A tryptophan on a helix of the target, the cyanobacterial UPF0102 protein sll0189, marked the site for a 68-residue minibinder.

Target sequence: MTDLGQAGESLVAAWLEQQGGKILQQRWRSPWGEIDLITHFPDTKIIAFVEVKTRSGGNWDQGGLLAVNARKQEKIWQTANHFLASQPQWSDWNCRFDVMIVFSQGSVPTGENAEGKFANLPTNFQMGQTIVWQGYRLRLEQYLTDAFGG

Starting binder: QEVYEVLEQKPVIAIVPDEHGRRVTARASLFIVRDPAGEEMARLVAFVRREAGGFKIFRKEMPLSDLQ

A model of the two together, with the target as the first chain:
Amino acid sequence: MTDLGQAGESLVAAWLEQQGGKILQQRWRSPWGEIDLITHFPDTKIIAFVEVKTRSGGNWDQGGLLAVNARKQEKIWQTANHFLASQPQWSDWNCRFDVMIVFSQGSVPTGENAEGKFANLPTNFQMGQTIVWQGYRLRLEQYLTDAFGG
Amino acid sequence: QEVYEVLEQKPVIAIVPDEHGRRVTARASLFIVRDPAGEEMARLVAFVRREAGGFKIFRKEMPLSDLQ
């Protein structure tokens, strides 16, 4: 069974592709940390290092719950440096650090078929639309571009 | 394409050009990397803030002898 974090991340990946992004990596690891999604946007020559934050429940706190804490920011920064050091083809590009907020409205039964295959990634959906995906009722709540790094 | 093996990484402070060519102080990482042929080199990576948002990627390669 896909966990909530993975379901949220794959939904975000699908949305980023709708926005013209190309997914380079998912859950990319270095000795210093992990980046949820690495996406490039060819039209603007930007690499986006995207943190996916999944939340649930009835209370909403824009400041505290949306923030990526300083320790996590440092890990993402070091990991992004590692990615670029290992793959020099991106040296003429620009980059940024983005945050996508995903809201979970709860679990539903999975749609896995008899051969163990999951439904295709959704296409043609919008921010704020409720999507049933990989056993969860999800919506993409807010995409924060250039959200940290100084 | 080409994937280098990262052998070492450490944080440093570097003077690097910004998007206008001015010298600025930036956080950087200094790497020792190995290419697929086994050649080792140093690589500096920094992110320099842009006026329009985001960061310019600054990358410089140098032989290990330059790390004196």

That tryptophan, Trp77, formed a largely nonpolar patch with the target's Ala80, Leu84, Cys95 and Phe97, flanked by the acidic Glu74 and Asp146. The binder laid four strands over this region. All structures and outcomes here came from computer prediction, and none was measured at the bench. Each mutant carried one or more swaps in the binder and was compared with the baseline, the best design up to that point.

## Mutant 1: Ile57 to Tyr

Swapping Ile57 to Tyr was predicted to impair binding, and the starting design remained the baseline. From strand 4, the isoleucine had nestled against the target's Leu84, Trp93, Asn94 and Cys95. The mutant could not be placed reliably on the target, so crowding by the larger, more polar ring was only an inference.

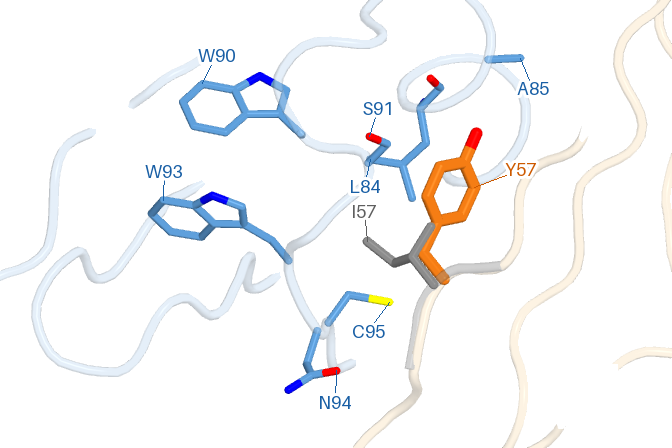
Ile57 to Tyr near target Leu84, Trp93 and Cys95, with the old side chain gray, the new one orange and target residues blue. Only one of the repeated predictions is pictured each time, with dashes for its possible hydrogen bonds; a bond that most other predictions lack is treated as absent in the text.

## Mutant 2: Phe31 to Ile

With Phe31 to Ile, predicted affinity held steady, and the swap was not kept. The smaller side chain on strand 2 still met the target's Asn81 and Ala85 but no longer reached His82, while binder Arg43 stopped resting on Ala85. An aromatic ring seemed dispensable here.

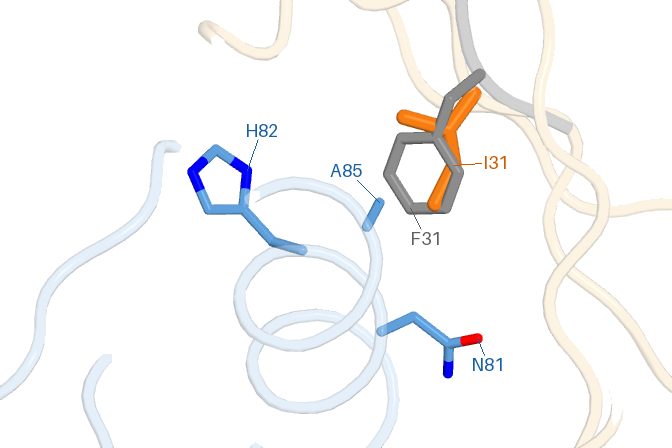
Phe31 to Ile beside target Asn81, His82 and Ala85.

## Mutant 3: Val3 to Arg and Phe47 to Tyr

Val3 to Arg together with Phe47 to Tyr scored far below the baseline. Val3, in a loop, had only grazed the target's Ser86, whereas Phe47 on strand 3 had sat among the target's Trp77, Ala80, Asn81, Leu84, Cys95 and Phe97. That made position 47 the likelier culprit, but the mutant's placement was uncertain and the pair could not separate the two effects.

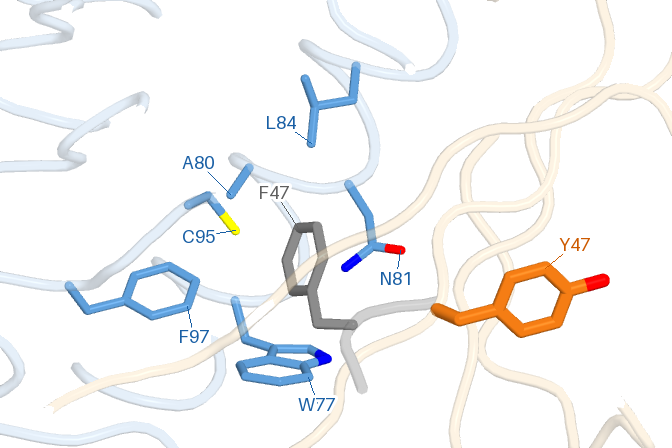
Phe47 to Tyr, laid onto the earlier design's pose, among target Trp77, Leu84 and Phe97.

## Mutant 4: Phe47 to Arg

Predicted affinity fell sharply with Phe47 to Arg. The phenylalanine had covered the nonpolar patch around the target's Trp77 and Phe97, and no trustworthy complex emerged for the arginine. Burying a charge means stripping away its water, a cost this patch probably could not repay.

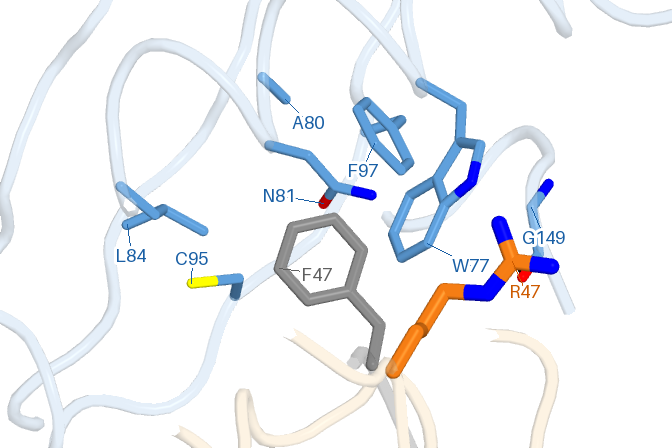
Phe47 to Arg among target Trp77, Asn81, Leu84 and Phe97.

## Mutant 5: Phe47 to Arg and Arg59 to Phe

Combining Phe47 to Arg with Arg59 to Phe was expected to reduce affinity greatly. Arg59 on strand 4 had leaned on the target's Pro88 and Ser91, giving the latter a hydrogen bond that a phenylalanine side chain cannot make. The new contacts were unresolved, and since Arg47 alone had caused a large drop, little could be concluded about Phe59.

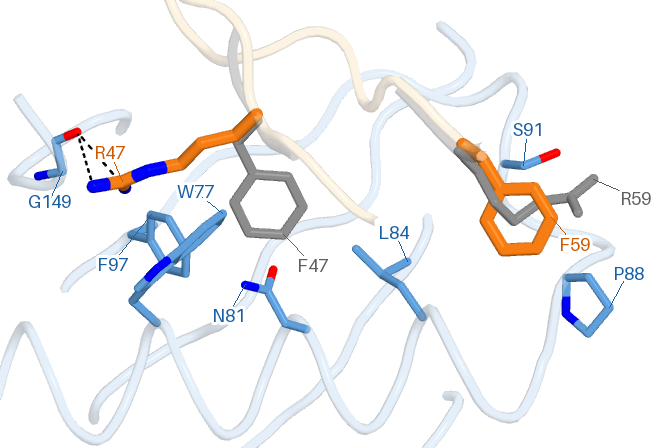
Phe47 to Arg and Arg59 to Phe with target Trp77, Leu84, Pro88 and Ser91.

## Mutant 6: Tyr4 to Phe

Tyr4 to Phe scored about level with the baseline and was set aside. Either ring at this loop position lay against the target's Pro88, and the main chain kept its hydrogen bond to the backbone of target Ser86. Neither contact needed the tyrosine hydroxyl, which plausibly explained the tie.

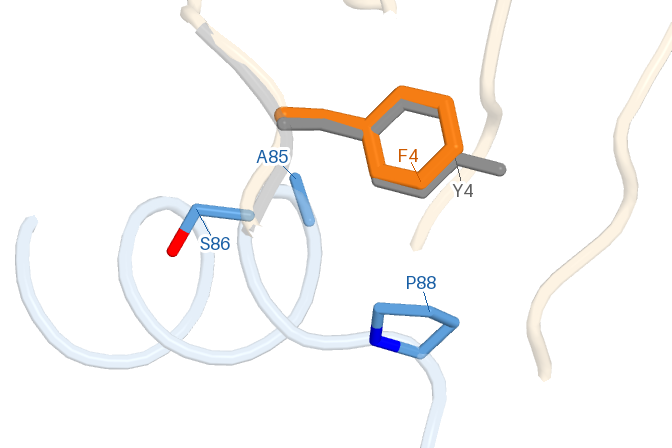
Tyr4 to Phe beside target Ala85, Ser86 and Pro88.

## Mutant 7: Phe47 to Tyr

On its own, Phe47 to Tyr was inferior by the score. No dependable arrangement was found, but the swap added only a hydroxyl, suggesting that the patch around the target's Leu84, Cys95 and Phe97 accommodated a polar tip poorly. The drop was milder than in mutant 3, so Val3 to Arg may have contributed there.

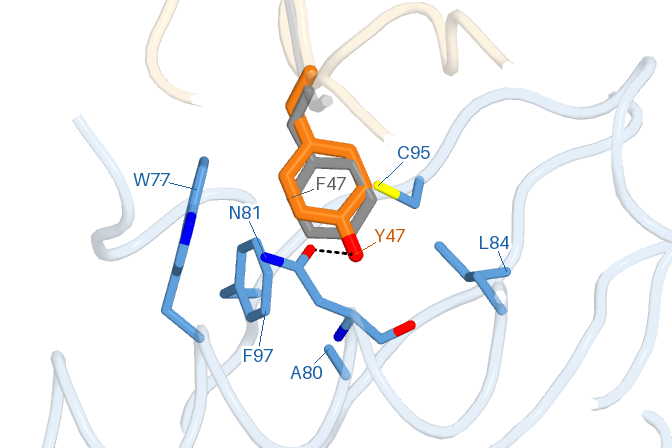
Phe47 to Tyr among target Trp77, Ala80, Leu84, Cys95 and Phe97.

## Mutant 8: Arg27 to Tyr

Arg27 to Tyr was predicted to impair binding severely. On strand 2, the arginine had formed a salt bridge with the target's Glu74 while lying against Trp77. Tyrosine can cover an aromatic surface but has no positive charge to offer. Loss of the ion pair was a reasonable explanation, although the mutant's contacts could not be established.

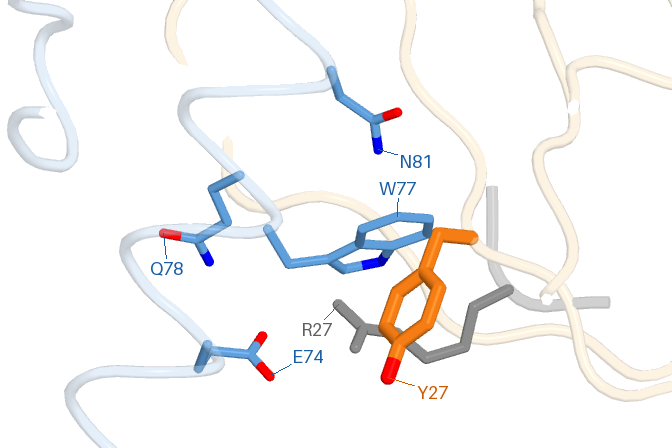
Arg27 to Tyr near target Glu74, Trp77 and Gln78.

## Mutant 9: Phe47 to Arg and Phe55 to Tyr

Predicted affinity fell when Phe47 to Arg was paired with Phe55 to Tyr. Phe55 on strand 4 had touched the target's Phe97 and Gly149 and shared a backbone hydrogen bond with Cys95. The decline was smaller than with Arg47 alone, hinting that Tyr55 offset some of it, but the modelled complex was too uncertain to show how.

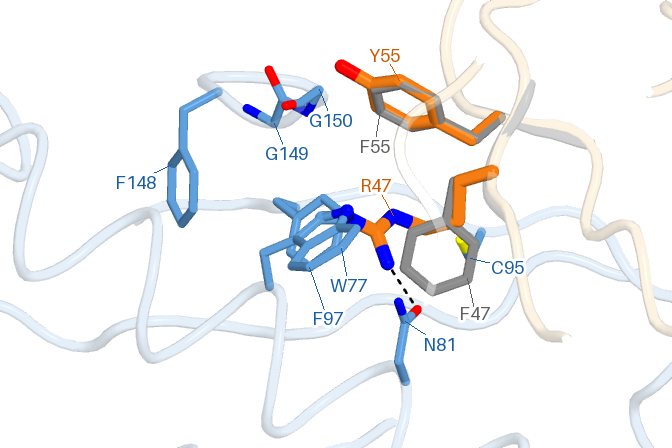
Phe55 to Tyr and Phe47 to Arg with target Trp77, Cys95, Phe97 and Gly149.

## Mutant 10: Phe55 to His

Predicted affinity rose sharply with Phe55 to His, and this mutant became the baseline. Histidine preserved the backbone pairing with the target's Cys95 and the contacts with Phe97 and Gly149. It also reached target Trp77 and made a hydrogen bond to the backbone of Gly149. This spot, where aromatic side chains met a loop, apparently suited a flat ring that could also serve as a polar partner.

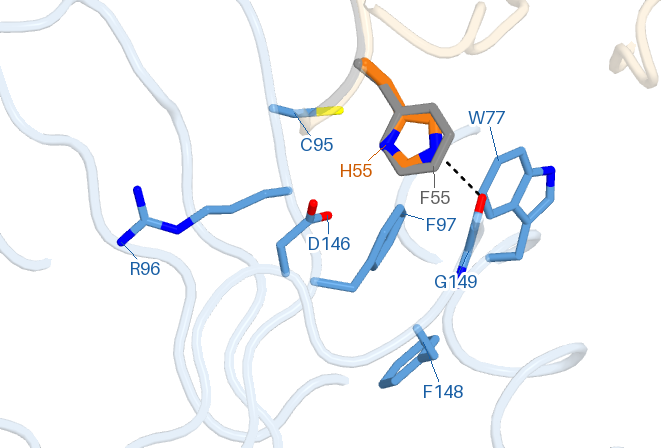
Phe55 to His among target Trp77, Cys95, Phe97 and Gly149.

## Mutant 11: Phe47 to Arg and Arg59 to Asn

Phe47 to Arg plus Arg59 to Asn scored below the new baseline, and the pair was dropped. Arg47 retained much of the phenylalanine's packing and hydrogen-bonded to the target's Asn81, but lost Ala80. Asn59 left the target's Pro88 and formed hydrogen bonds with Ser91 and the Leu84 backbone. Elsewhere, binder Gln9 and Arg43 lost bonds to the target's main chain. A buried charge at position 47 may have outweighed any gains.

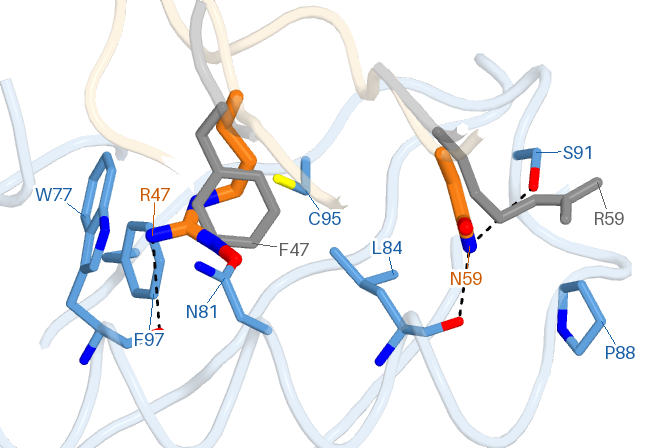
Phe47 to Arg and Arg59 to Asn with target Trp77, Asn81, Leu84 and Ser91.

## Mutant 12: Gln9 to Trp and Arg27 to Leu

The mutant bearing Gln9 to Trp and Arg27 to Leu was far inferior by the score. On strand 1, Trp9 still touched the target's Trp32 and Gln78 but lacked the glutamine's hydrogen bonds to them and its contact with His82. Leu27 gave up the salt bridge to target Glu74 and only brushed Trp77. Both swaps removed polar interactions, so neither could take the blame alone.

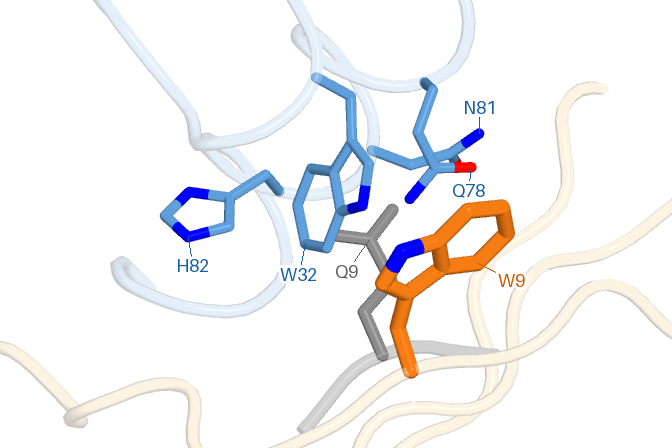
Gln9 to Trp beside target Trp32, Gln78 and His82.

## Mutant 13: Arg59 to Asn

Arg59 to Asn by itself was expected to enhance affinity greatly, and it joined His55 in the baseline. In the preceding baseline, the arginine had merely rested on the target's Pro88 and Ser91. The shorter amide hydrogen-bonded to Ser91 and the backbone of target Leu84, and binder Ile57 gained contact with Ser91. This closer fit seemed to outweigh the bonds that binder Gln9 and Arg43 lost to the target's main chain. The result also pointed to Arg47 as the liability in mutant 11, where it had masked a helpful swap.

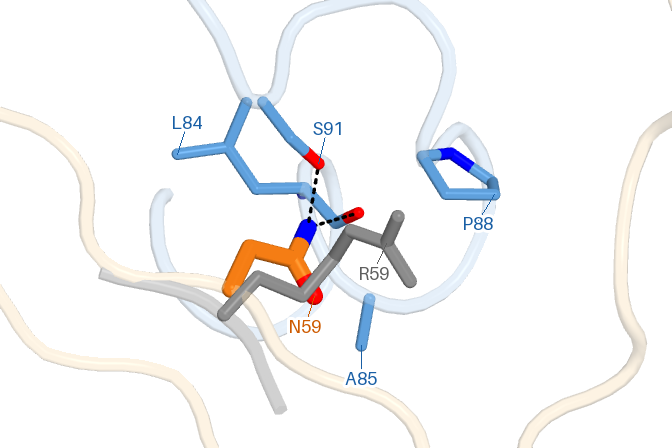
Arg59 to Asn near target Leu84, Pro88 and Ser91.

## Mutant 14: Phe31 to Ser and Phe47 to Met

Phe31 to Ser with Phe47 to Met was predicted to improve binding, and both were carried forward. Met47 covered the target's Trp77, Ala80, Leu84, Cys95 and Phe97, leaving out the polar Asn81. Ser31 scarcely reached the target helix, while binder Val6 gained contact with its Ala85 and Ser86, and binder Gln9 regained a bond to the Gln78 backbone. A flexible nonpolar chain and reduced bulk may have let the strands settle differently, but neither swap was tested alone.

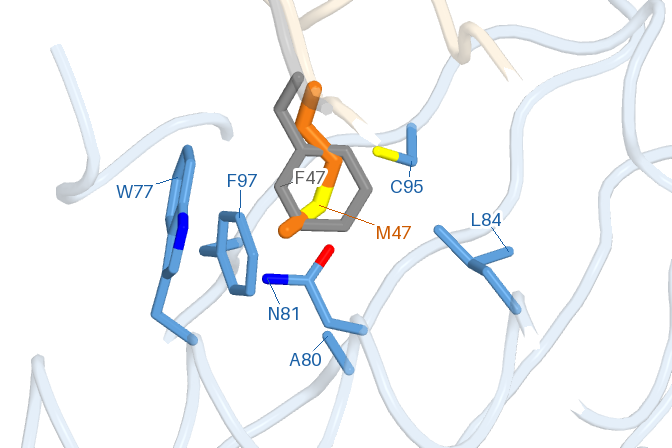
Phe47 to Met among target Trp77, Ala80, Leu84, Cys95 and Phe97.

## Mutant 15: Glu51 to Lys

Glu51 to Lys left predicted affinity essentially unchanged, so the baseline stood. Neither side chain at this loop position made lasting contact with the target, which probably explained why reversing the charge mattered so little. Binder Arg43 lost its hydrogen bond to the backbone of target Ala85 at no evident cost.

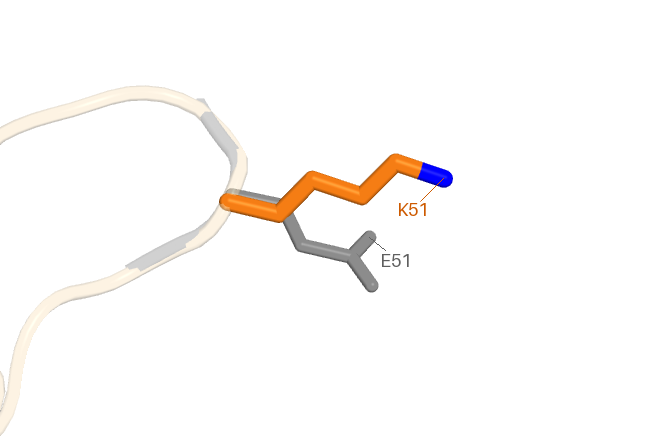
Glu51 to Lys, with no target residue close enough to be drawn.

## Mutant 16: Gln1 to Ser

Gln1 to Ser was roughly equivalent by the score and was not adopted. Serine settled against the target's Gln89, which the glutamine had only skimmed. Chain ends tend to be mobile, and a small added contact there was presumably worth little.

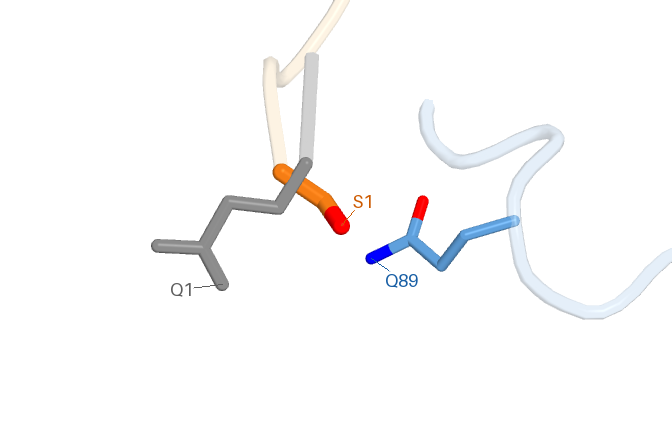
Gln1 to Ser beside target Gln89.

## Mutant 17: Ile57 to Glu

Predicted affinity fell steeply with Ile57 to Glu. Glutamate still met the target's Leu84 and Ser91 but lost Trp93, Asn94 and Cys95, along with the backbone pairing to Trp93. Binder Asn59 also lost its hydrogen bond to Ser91. Taken with the earlier tyrosine, this suggested that position 57 needed a compact, nonpolar side chain to hold strand 4 against the target.

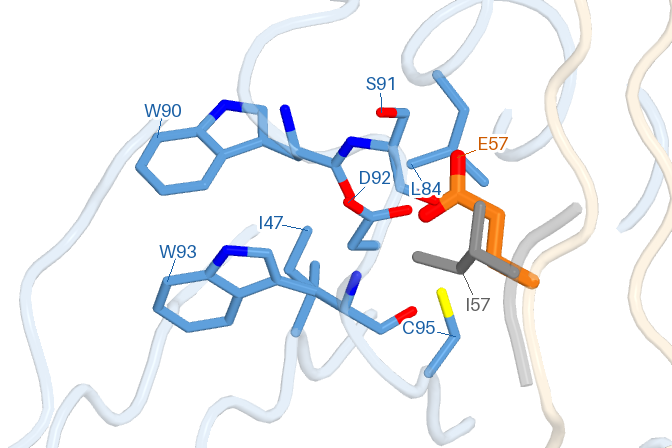
Ile57 to Glu among target Leu84, Ser91, Trp93 and Cys95.

## Mutant 18: Arg27 to Gln and Arg49 to Trp

Making both Arg27 to Gln and Arg49 to Trp was expected to reduce affinity. Gln27 lost the salt bridge with target Glu74 and hardly reached Trp77. On strand 3, Trp49 lost the salt bridge with target Asp146 and kept only a glancing contact with Gly150. The missing charge pairs were the likely cause, though their separate shares were unknown.

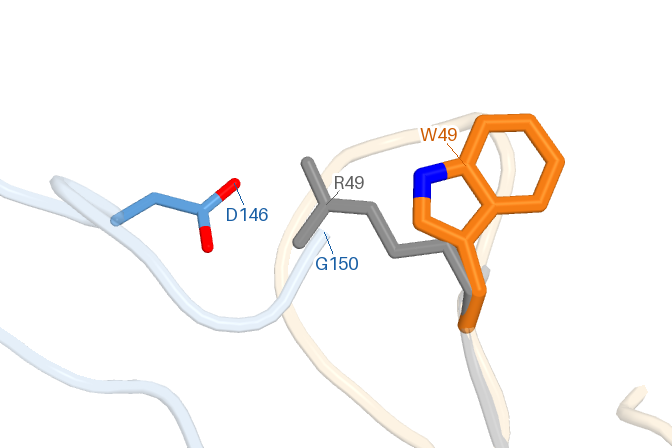
Arg49 to Trp near target Asp146 and Gly150.

## Mutant 19: Val3 to Ser

Val3 to Ser scored on a par with the baseline, which was retained. The valine had only grazed the target's Ser86 and Gln87, and the serine stayed just as marginal beside Ser86. Binder Arg43 lost its hold on target Ala85, again with no clear penalty.

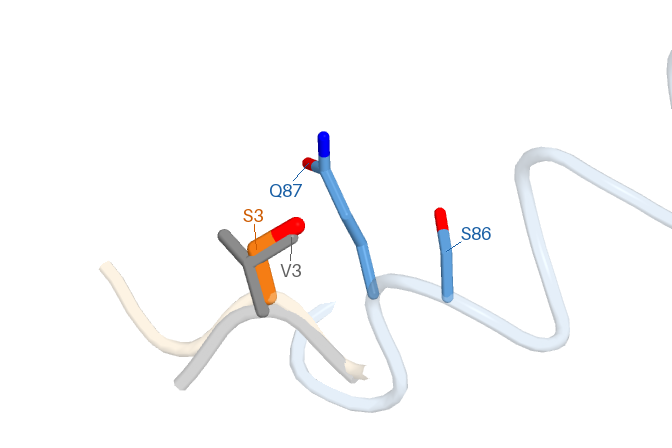
Val3 to Ser beside target Ser86 and Gln87.

## The resulting design and the target's preferences

The best design was mutant 14, which scored far above the start and had a confidently predicted interface. It carried Phe31 to Ser, Phe47 to Met, Phe55 to His and Arg59 to Asn.

Final binder: QEVYEVLEQKPVIAIVPDEHGRRVTARASLSIVRDPAGEEMARLVAMVRREAGGHKIFNKEMPLSDLQ

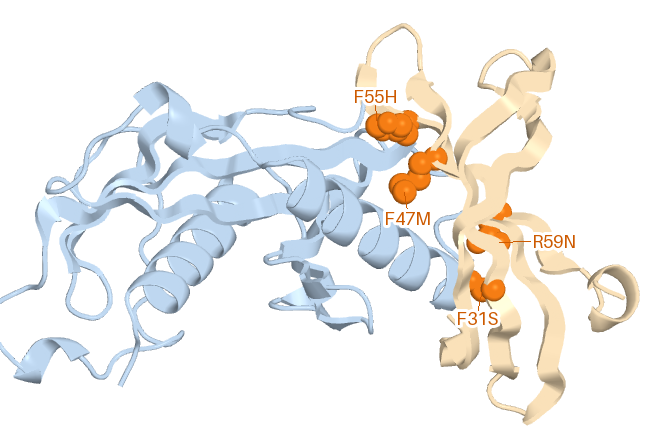
The whole final complex, with the target pale blue, the binder pale orange and the side chains that differ from the start as orange spheres.

The predictions favored a nonpolar center: methionine or phenylalanine at binder position 47 over the target's Trp77, Leu84 and Phe97, and isoleucine at 57 beside the target's Trp93 and Cys95. Next to that center, the largest gains came from modest-sized polar side chains that bonded to the target's backbone, with His55 reaching Gly149 and Asn59 reaching Leu84.

At the edges, they favored keeping binder Arg27 opposite the target's Glu74. Binder Arg49 opposite Asp146 and a hydrogen-bonding Gln9 near the target's Gln78 also looked worth keeping, although the evidence came only from paired swaps. Binder position 31 did not need a ring, and positions 1, 3, 4 and 51 each tolerated a swap without benefit. The changes to avoid were arginine or tyrosine at 47, a bulky ring or an acid at 57, and giving up the positive charge at 27.